# A nanobody interface on the helices of an HPt domain

The target was a protein from Gammaproteobacteria containing a histidine phosphotransfer (HPt) domain. The site lay almost entirely on helices, where hydrophobic residues were interspersed with serines and charged side chains.

Target sequence: MIDKQKFQEIKEIMGDGFDDFIKLFLQELQADIDILQHTADFDIIHLKAHSQKSSCLLMGAIELADIFLHIEQLAKDKKNVVKLIDKLPVLLKKISQIL

Starting nanobody (VHH): EVQLVESGGGLVQPGGSLRLSCAASGGTFVNFPWGWFRQAPGKEREFVAAILIKSGGAAYADSVKGRFTISADNSKNTAYLQMNSLKPEDTAVYYCAKDFTLPNVDWGQGTLVTVSS

A model of the two together, with the target as the first chain:
């Protein structure tokens, strides 16, 4: 779920800079999702999941943040993350359509 | 906690340039955005520019696009704002912030920029 109140608060802070800032956030998120879909390196997976969990929480992308939290935890234990990673593109698309 | 120190403000003529710096110390940083904001006398604080450290991508308020450039040096934990073609309406106290989407933003003390003939 997207925290719409949080997005509105960021929009109020940033004014006319909001649209460009959100585009940058989504571009970075898409780039990391692409990496996660093509790597088997658990250290890379852990690092990217930890980073994007934090960014998503700050932006109010709560559902994405929760998925990144679980990927982070599984990657730390070298457990399978494929099903969770496969959820990311759909959620990113939904968030992109709302913004 | 994170401590932020802005510098580089001063008095400059219209059309002039200034480069602001924001040095951060303390705390732990993870791919969070740097931002520059400003507050003119009698006005609310307004967004100027933001940079996403990971990609180096930047967003700007419409009033400063093409004139201001934000950058960052992660090795020095410092953000910069290059301000060109300055106008009197750019007169303000400039603040940097890190993680500025959080409710409790860690603001610096600010640096005064005065653009006047």
């Amino acid at each position: 779920m997207i925290d719409k109140q949080k997005f509105q608060e960021i929009k109020e802070i940033m004014g006319d800079g909001f649209d460009d800032f959100i585009k940058l956030f989504l571009q970075e998120l898409q780039a990391d999702i692409d990496i996660l879909q093509h790597t088997a390196d658990f250290d890379i997976i852990h690092l990217k999941a930890h980073s994007q969990k934090s960014s998503c929480l700050l932006m109010g992308a709560i559902e994405l943040a929760d998925i990144f939290l679980h990927i982070e935890q599984l990657a730390k234990d070298k457990k399978n993350v494929v099903k969770l990673i496969d959820k990311l593109p759909v959620l990113l698309k939904k968030i992109s359509q709302i913004l | 906690e994170v401590q932020l120190v802005e510098s580089g403000g001063g008095l400059v003529q219209p059309g002039g340039s200034l480069r602001l710096s924001c040095a951060a110390s303390g705390g732990t940083f993870v791919n969070f955005p740097w931002g520059w904001f400003r507050q003119a006398p009698g006005k609310e604080r307004e967004f100027v520019a933001a940079i996403l450290i990971k990609s180096g991508g930047a967003a700007y308020a419409d009033s400063v696009k093409g004139r201001f450039t934000i950058s960052a040096d992660n090795s020095k934990n410092t953000a910069y704002l290059q301000m060109n073609s300055l106008k009197p309406e750019d007169t303000a106290v400039y603040y940097c912030a890190k993680d500025f989407t959080l409710p409790n933003v860690d603001w610096g003390q600010g640096t005064l920029v005065t653009v006047s003939s």

Numbering runs sequentially along each chain and follows no antibody scheme. All structures and binding effects described here were computed, and none was measured experimentally.

In the starting model, all three of the binder's complementarity-determining regions (CDRs) met the target, as did part of its framework. Each step altered the best design so far, called the parent. Substitutions always refer to the binder.

## CDR3 and the surface around target F21

The first step was T101V in CDR3. The threonine lay against target I10 and hydrogen-bonded to the backbone of target L58, while its own backbone bonded to target K6. Predicted binding was reduced, and threonine was retained. The variant could not be placed reliably. Valine resembles threonine in shape but lacks its hydroxyl, so it may have surrendered a hydrogen bond without reaching any compensating surface.

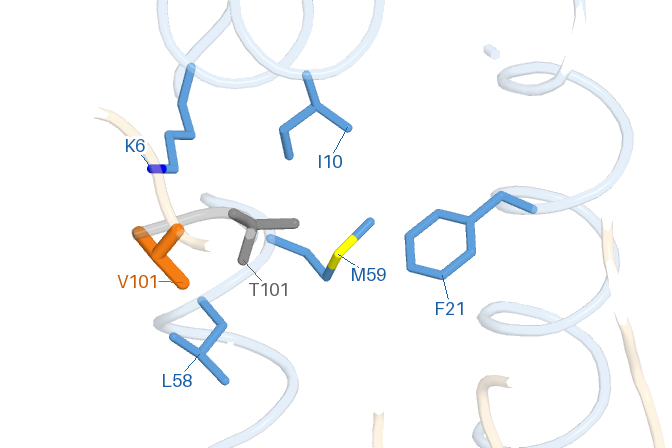
T101V laid onto the parent's pose near target K6, I10 and L58, with the old side chain gray, the new one orange and target residues blue. Each close-up shows one of several predicted models, with close polar atoms joined by dashes; some don't hold up in repeat predictions, and the text doesn't count them.

The second step combined P33A in CDR1 with L52F in CDR2. The proline rested on target F21, and the leucine on target F21, L24 and E28. The modelled interface improved greatly, and this variant became the parent. A33 only grazed target F21, whereas F52 added target F25. Binder V30 gained target L58, and binder F32 gained target F21 and F25. Removing the proline may have let CDR1 settle closer, although this step alone could not separate the substitutions.

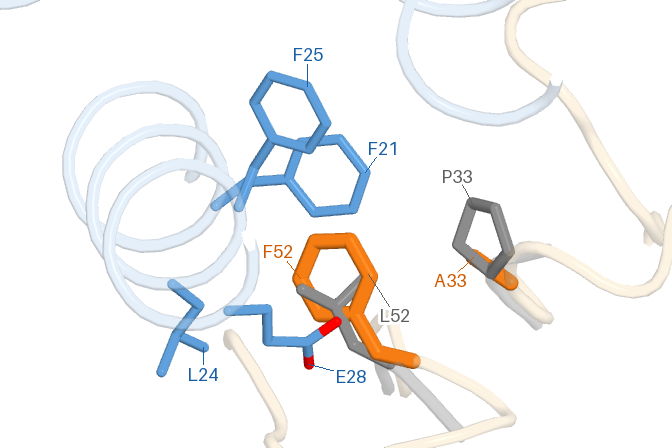
L52F and P33A beside target F21, L24, F25 and E28.

Next, F52L reverted the phenylalanine, which touched target F21, L24, F25 and E28. Predicted binding was improved, giving a new parent that differed from the start only by P33A. L52 kept these contacts except F25, and A33 now sat against target F21. The earlier gain could therefore be assigned to P33A. In this background, the smaller leucine perhaps allowed a closer fit around the target's ring.

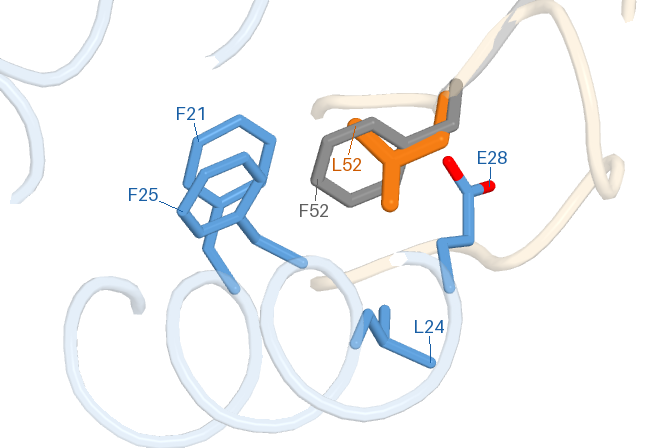
F52L with target F21, L24, F25 and E28.

D99F replaced a CDR3 aspartate that had no consistent contact with the target. The modelled interface deteriorated severely, and the parent was kept. No dependable binding arrangement emerged, so contacts could not explain the loss. The aspartate may have supported the loop's shape, or the ring may have lacked room.

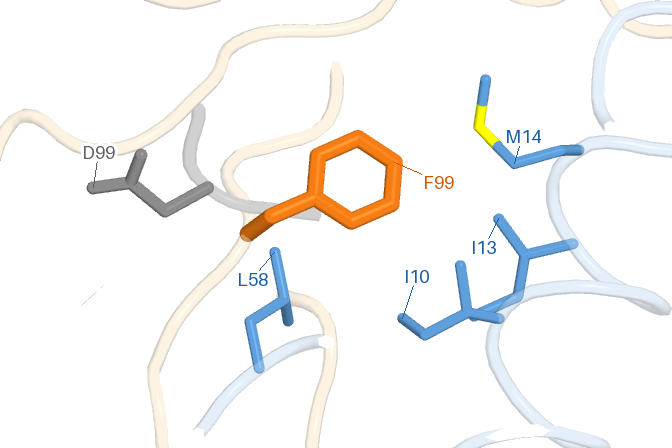
D99F near target I10, I13, M14 and L58.

G57L in CDR2 was then paired with F100L in CDR3. The glycine brushed target L24, while the phenylalanine lay on target M14 and F21. Predicted binding was reduced, and neither was adopted. Although L57 engaged target L24, L100 lost target M14. Binder T101 also lost target K6 and I10, and binder D62 its backbone hydrogen bond to target D16. New contacts elsewhere, including binder L102 with target I13, suggested a shift into a less favorable position.

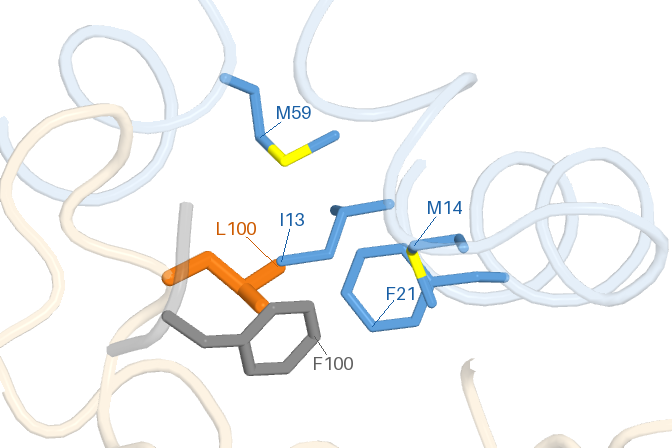
F100L among target I13, M14, F21 and M59.

## The loops facing target E28, S55 and L58

The sixth step introduced F32W, G57Y, A58L and F100Y. Binder F32 sat among target F21, F25, S55, L58 and M59; G57 and A58 skimmed target L24; and F100 covered target M14 and F21. Predicted binding was sharply reduced, leaving the parent in place. The model found no reliable complex. Every substitution added bulk, making crowding plausible, but none could be blamed individually.

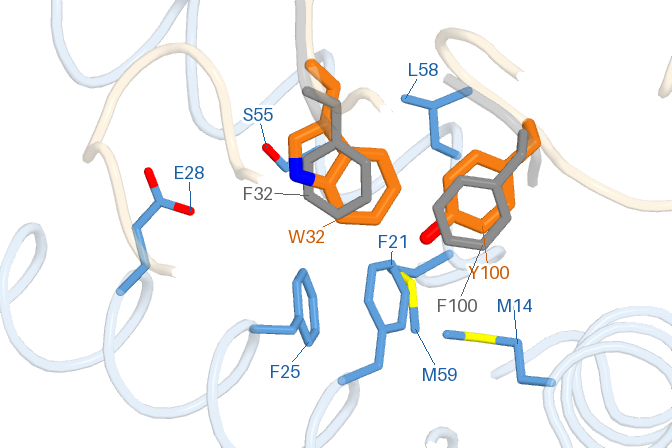
F32W and F100Y with target M14, F21, F25 and L58.

F32T alone then changed the ring lying among target F21, F25, S55, L58 and M59. The modelled interface deteriorated, so phenylalanine stayed. T32 hydrogen-bonded to target S55, and binder K54 gained a salt bridge to target E28, but the ring's packing was gone. The new polar contacts apparently could not compensate for leaving a largely hydrophobic patch unfilled.

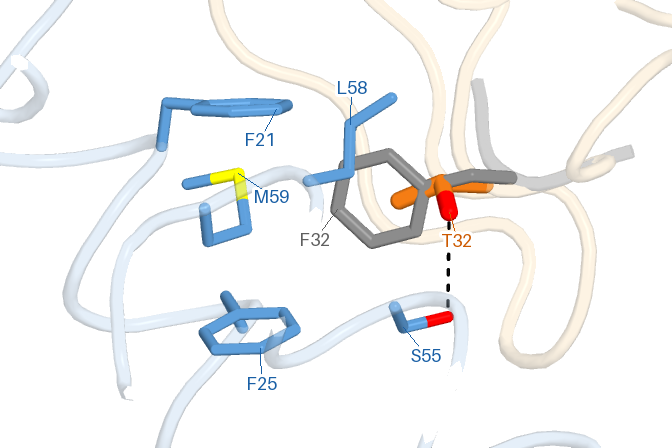
F32T facing target F21, F25, S55, L58 and M59.

In CDR2, K54R exchanged a lysine that hydrogen-bonded to target S51. Predicted binding was essentially unchanged, and the parent kept its lysine. The arginine lay against target S51, bonding to its backbone and to target S55, while binder L52 lost contact with target E28. Arginine offers more hydrogen-bond donors with the same charge, but here the gains and losses may have cancelled.

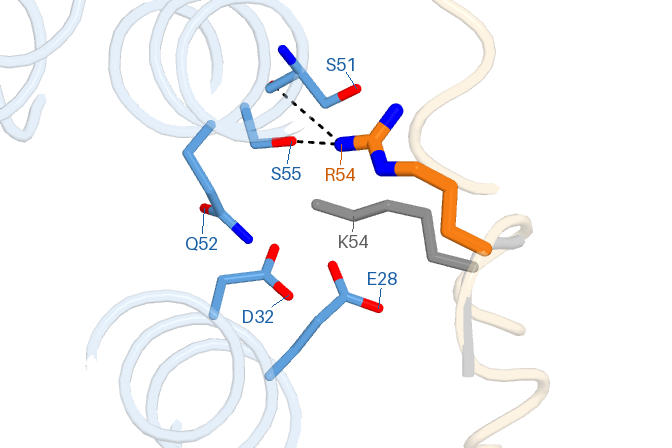
K54R near target E28, S51, Q52 and S55.

The ninth step joined S55V with T101S. Binder S55 touched target E28 and hydrogen-bonded to it through both backbone and side chain; T101 engaged target K6, I10 and L58. A large reduction in predicted binding followed, and the pair was discarded. V55 still touched target E28 and S101 touched target L58, but neither position kept its hydrogen bonds. The contact with target I10 also went, as did that of binder L102 with target L58. Losing polar bonds with little new packing was the likely cause, though each substitution's share was unknown.

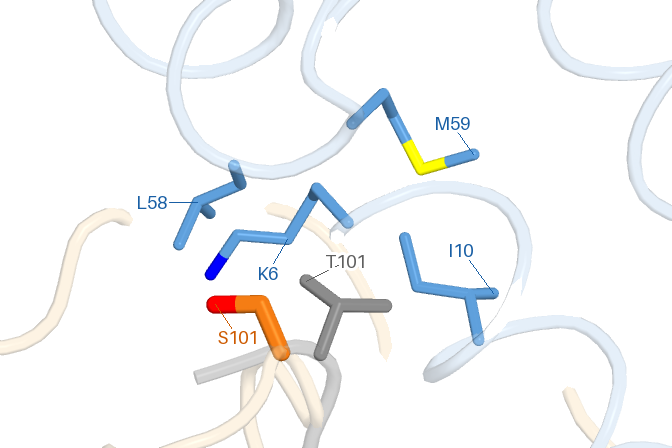
T101S beside target K6, I10, L58 and M59.

F32L, K54L, G57W and L102Y were tried together. In the parent, F32 occupied its hydrophobic patch, K54 bonded to target S51, G57 grazed target L24, and L102 rested on target L58. The modelled interface deteriorated markedly, and the parent stood. L32 no longer reached target F21 or S55, and L54 merely brushed target E28. W57 spread over target L24, Q27 and E28, and Y102 moved to target I13, but the backbone bonds to target K6 and D16 disappeared. The new aromatic contacts seemingly did not offset these losses.

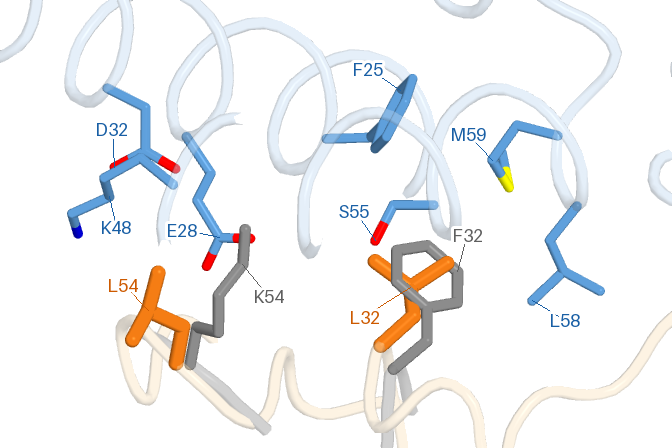
F32L and K54L with target F25, E28, S55 and L58.

The eleventh step comprised L52F, K54R, T101M and L102A. L52 contacted target F21, L24 and E28, and K54 bonded to target S51. T101 engaged target K6, I10 and the backbone of L58, a residue that binder L102 also touched. Predicted binding was improved, and all four substitutions passed into the new parent.

M101 kept the backbone bond to target K6 and extended across target I10, F21, L58 and M59, while A102 made only glancing contacts. R54 formed a salt bridge with target E28 and a hydrogen bond to target S55. F52 exchanged target E28 for F25, and binder S55 lost its backbone bond to target E28. The long, flexible methionine may have repaid the loss of threonine's hydroxyl with packing beyond the reach of valine or serine. Its contribution was not isolated, however, and F52 and R54, neither previously beneficial alone, may have behaved differently in combination.

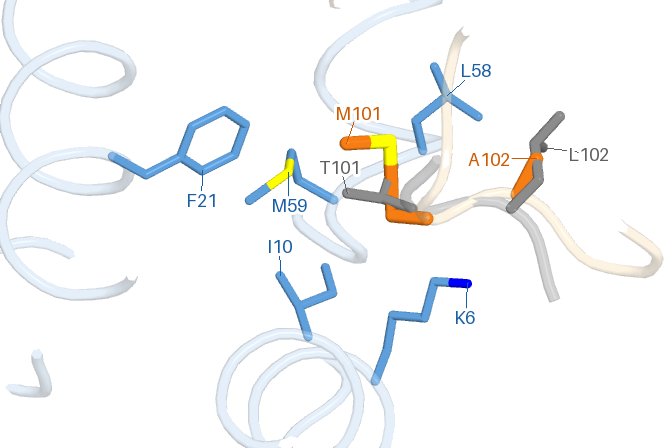
T101M and L102A near target K6, I10, F21, L58 and M59.

## The aromatic patch and its polar rim

A33M and R54L altered the alanine on target F21 and the arginine linking target E28 and S55. Predicted binding was greatly reduced, and both were rejected. L54 lost those polar links and scarcely reached target S51. M33 still touched target F21, but binder A50, F100 and M101 no longer did. The longer side chain at position 33 may have displaced its neighbors, although the missing salt bridge could also have mattered.

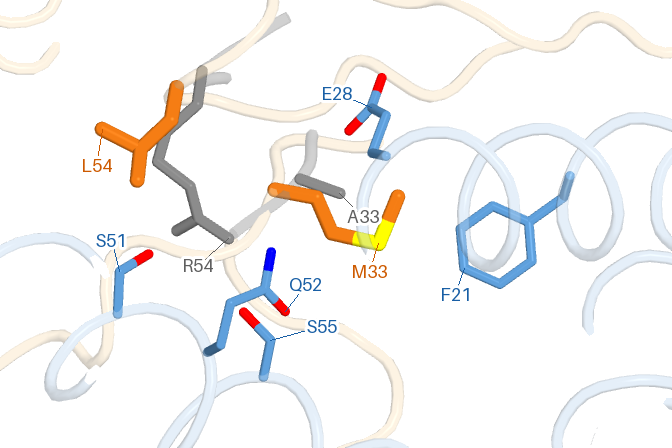
R54L and A33M with target F21, E28, S51 and S55.

The next step made V30Y, F32Y, A50P and S55G. V30 lay on target S54 and L58, F32 filled its patch, A50 met target F21, and binder S55 lightly touched target E28. The modelled interface deteriorated steeply, and the parent was retained. With no trustworthy placement, the cause remained open: the tyrosines might have crowded CDR1, or proline and glycine might have disturbed the CDR2 backbone.

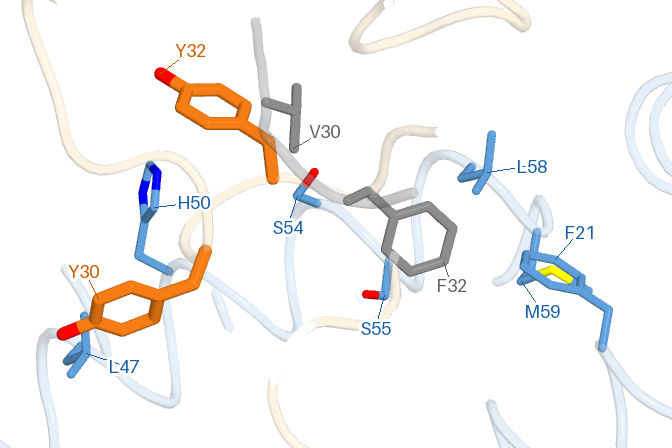
F32Y and V30Y near target F21, S54, S55 and L58.

R54Y and F100Y replaced the arginine bonded to target E28 and S55 and the phenylalanine lying on target I13, M14 and F21. Predicted binding was strongly reduced, so neither was carried forward. The geometry of the complex was uncertain. Tyrosine could not have reproduced the salt bridge at position 54, and at position 100 it may have pushed a hydroxyl into nonpolar surroundings.

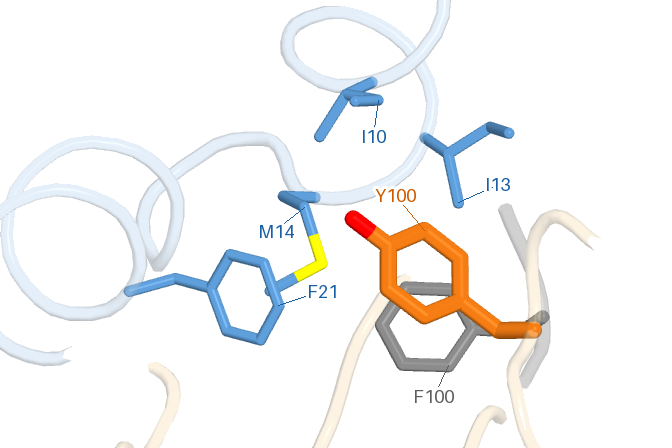
F100Y beside target I10, I13, M14 and F21.

The fifteenth step brought together F32I, R54F, A58L and F100V. Both phenylalanines touched target F21 and its neighbors, R54 held target E28 and S55, and A58 skimmed target L24. The modelled interface deteriorated heavily, and the parent remained. No convincing complex was obtained. Shorter, branched side chains may have covered the hydrophobic surface poorly, but their effect could not be separated from the lost charge or the added leucine.

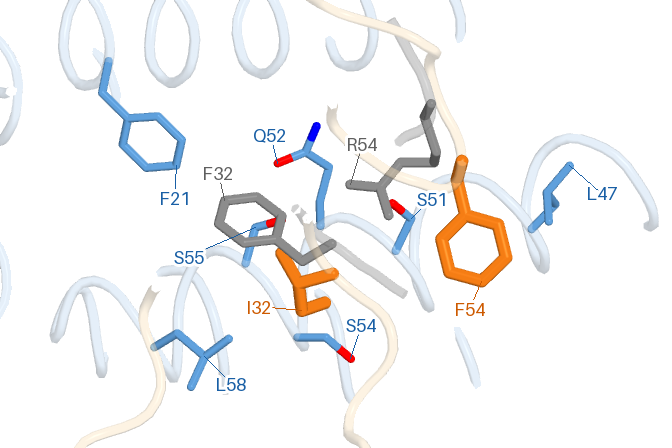
F32I and R54F with target F21, S51, S55 and L58.

A33T changed the alanine resting on target F21. Predicted binding was about the same, and alanine was kept. T33 maintained that contact, while binder F32 lost its own with target F21. The position thus appeared to tolerate a modestly larger residue, with some adjustment next door.

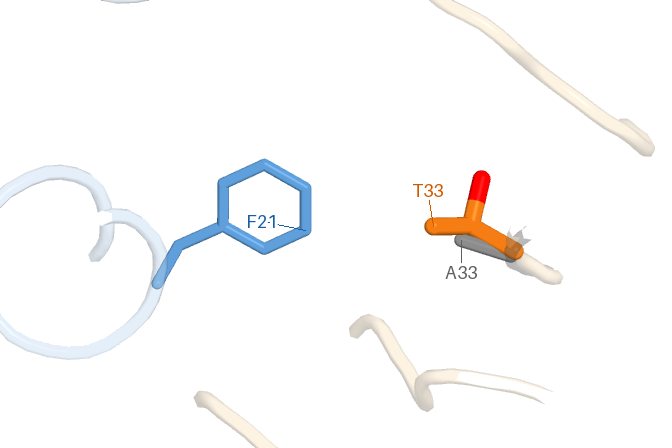
A33T next to target F21.

## The interface as a whole

The best design came from the eleventh step and carried P33A, L52F, K54R, T101M and L102A. Its predicted binding was greatly improved over the start, and its interface was modelled with confidence.

Final sequence: EVQLVESGGGLVQPGGSLRLSCAASGGTFVNFAWGWFRQAPGKEREFVAAIFIRSGGAAYADSVKGRFTISADNSKNTAYLQMNSLKPEDTAVYYCAKDFMAPNVDWGQGTLVTVSS

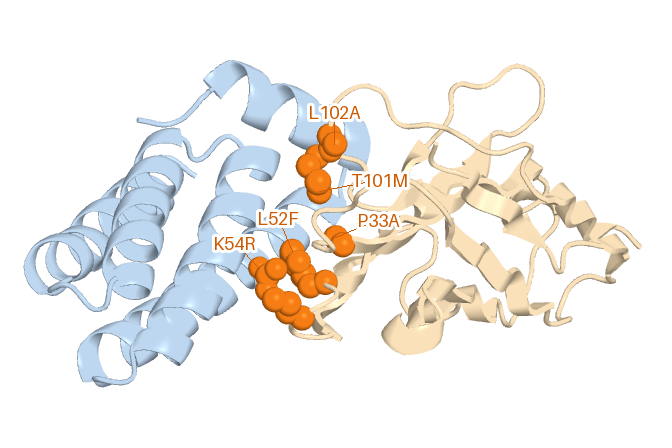
The final complex, with the target pale blue, the binder pale orange and side chains differing from the start as orange spheres.

The predictions favored a binder that surrounded target F21 with closely fitting nonpolar side chains. Phenylalanine suited binder position 32, where it also covered target F25, L58 and M59. It likewise suited position 100, against target I13 and M14, although replacements there were tested only in combinations. Position 33 favored a small residue, alanine or threonine, over proline. Position 52 accepted leucine or phenylalanine, with leucine ahead in the direct comparison. Methionine at 101, accompanied by alanine at 102, gave broad packing while preserving the backbone bond to target K6.

At the rim, the predictions favored lysine or arginine at binder position 54, near target E28, S51 and S55. The framework supplied further contacts that were never varied: F37 with target I13, F47 with target M14, D62 with target D16, and K65 with target D20.

The single substitutions to avoid on this evidence were F32T, D99F and T101V. Less certainly, because they came in combinations, the predictions disfavored a long side chain at 33, extra bulk at 57 and 58, uncharged residues at 54, and any exchange of the phenylalanines at 32 and 100 for smaller, larger or more polar side chains.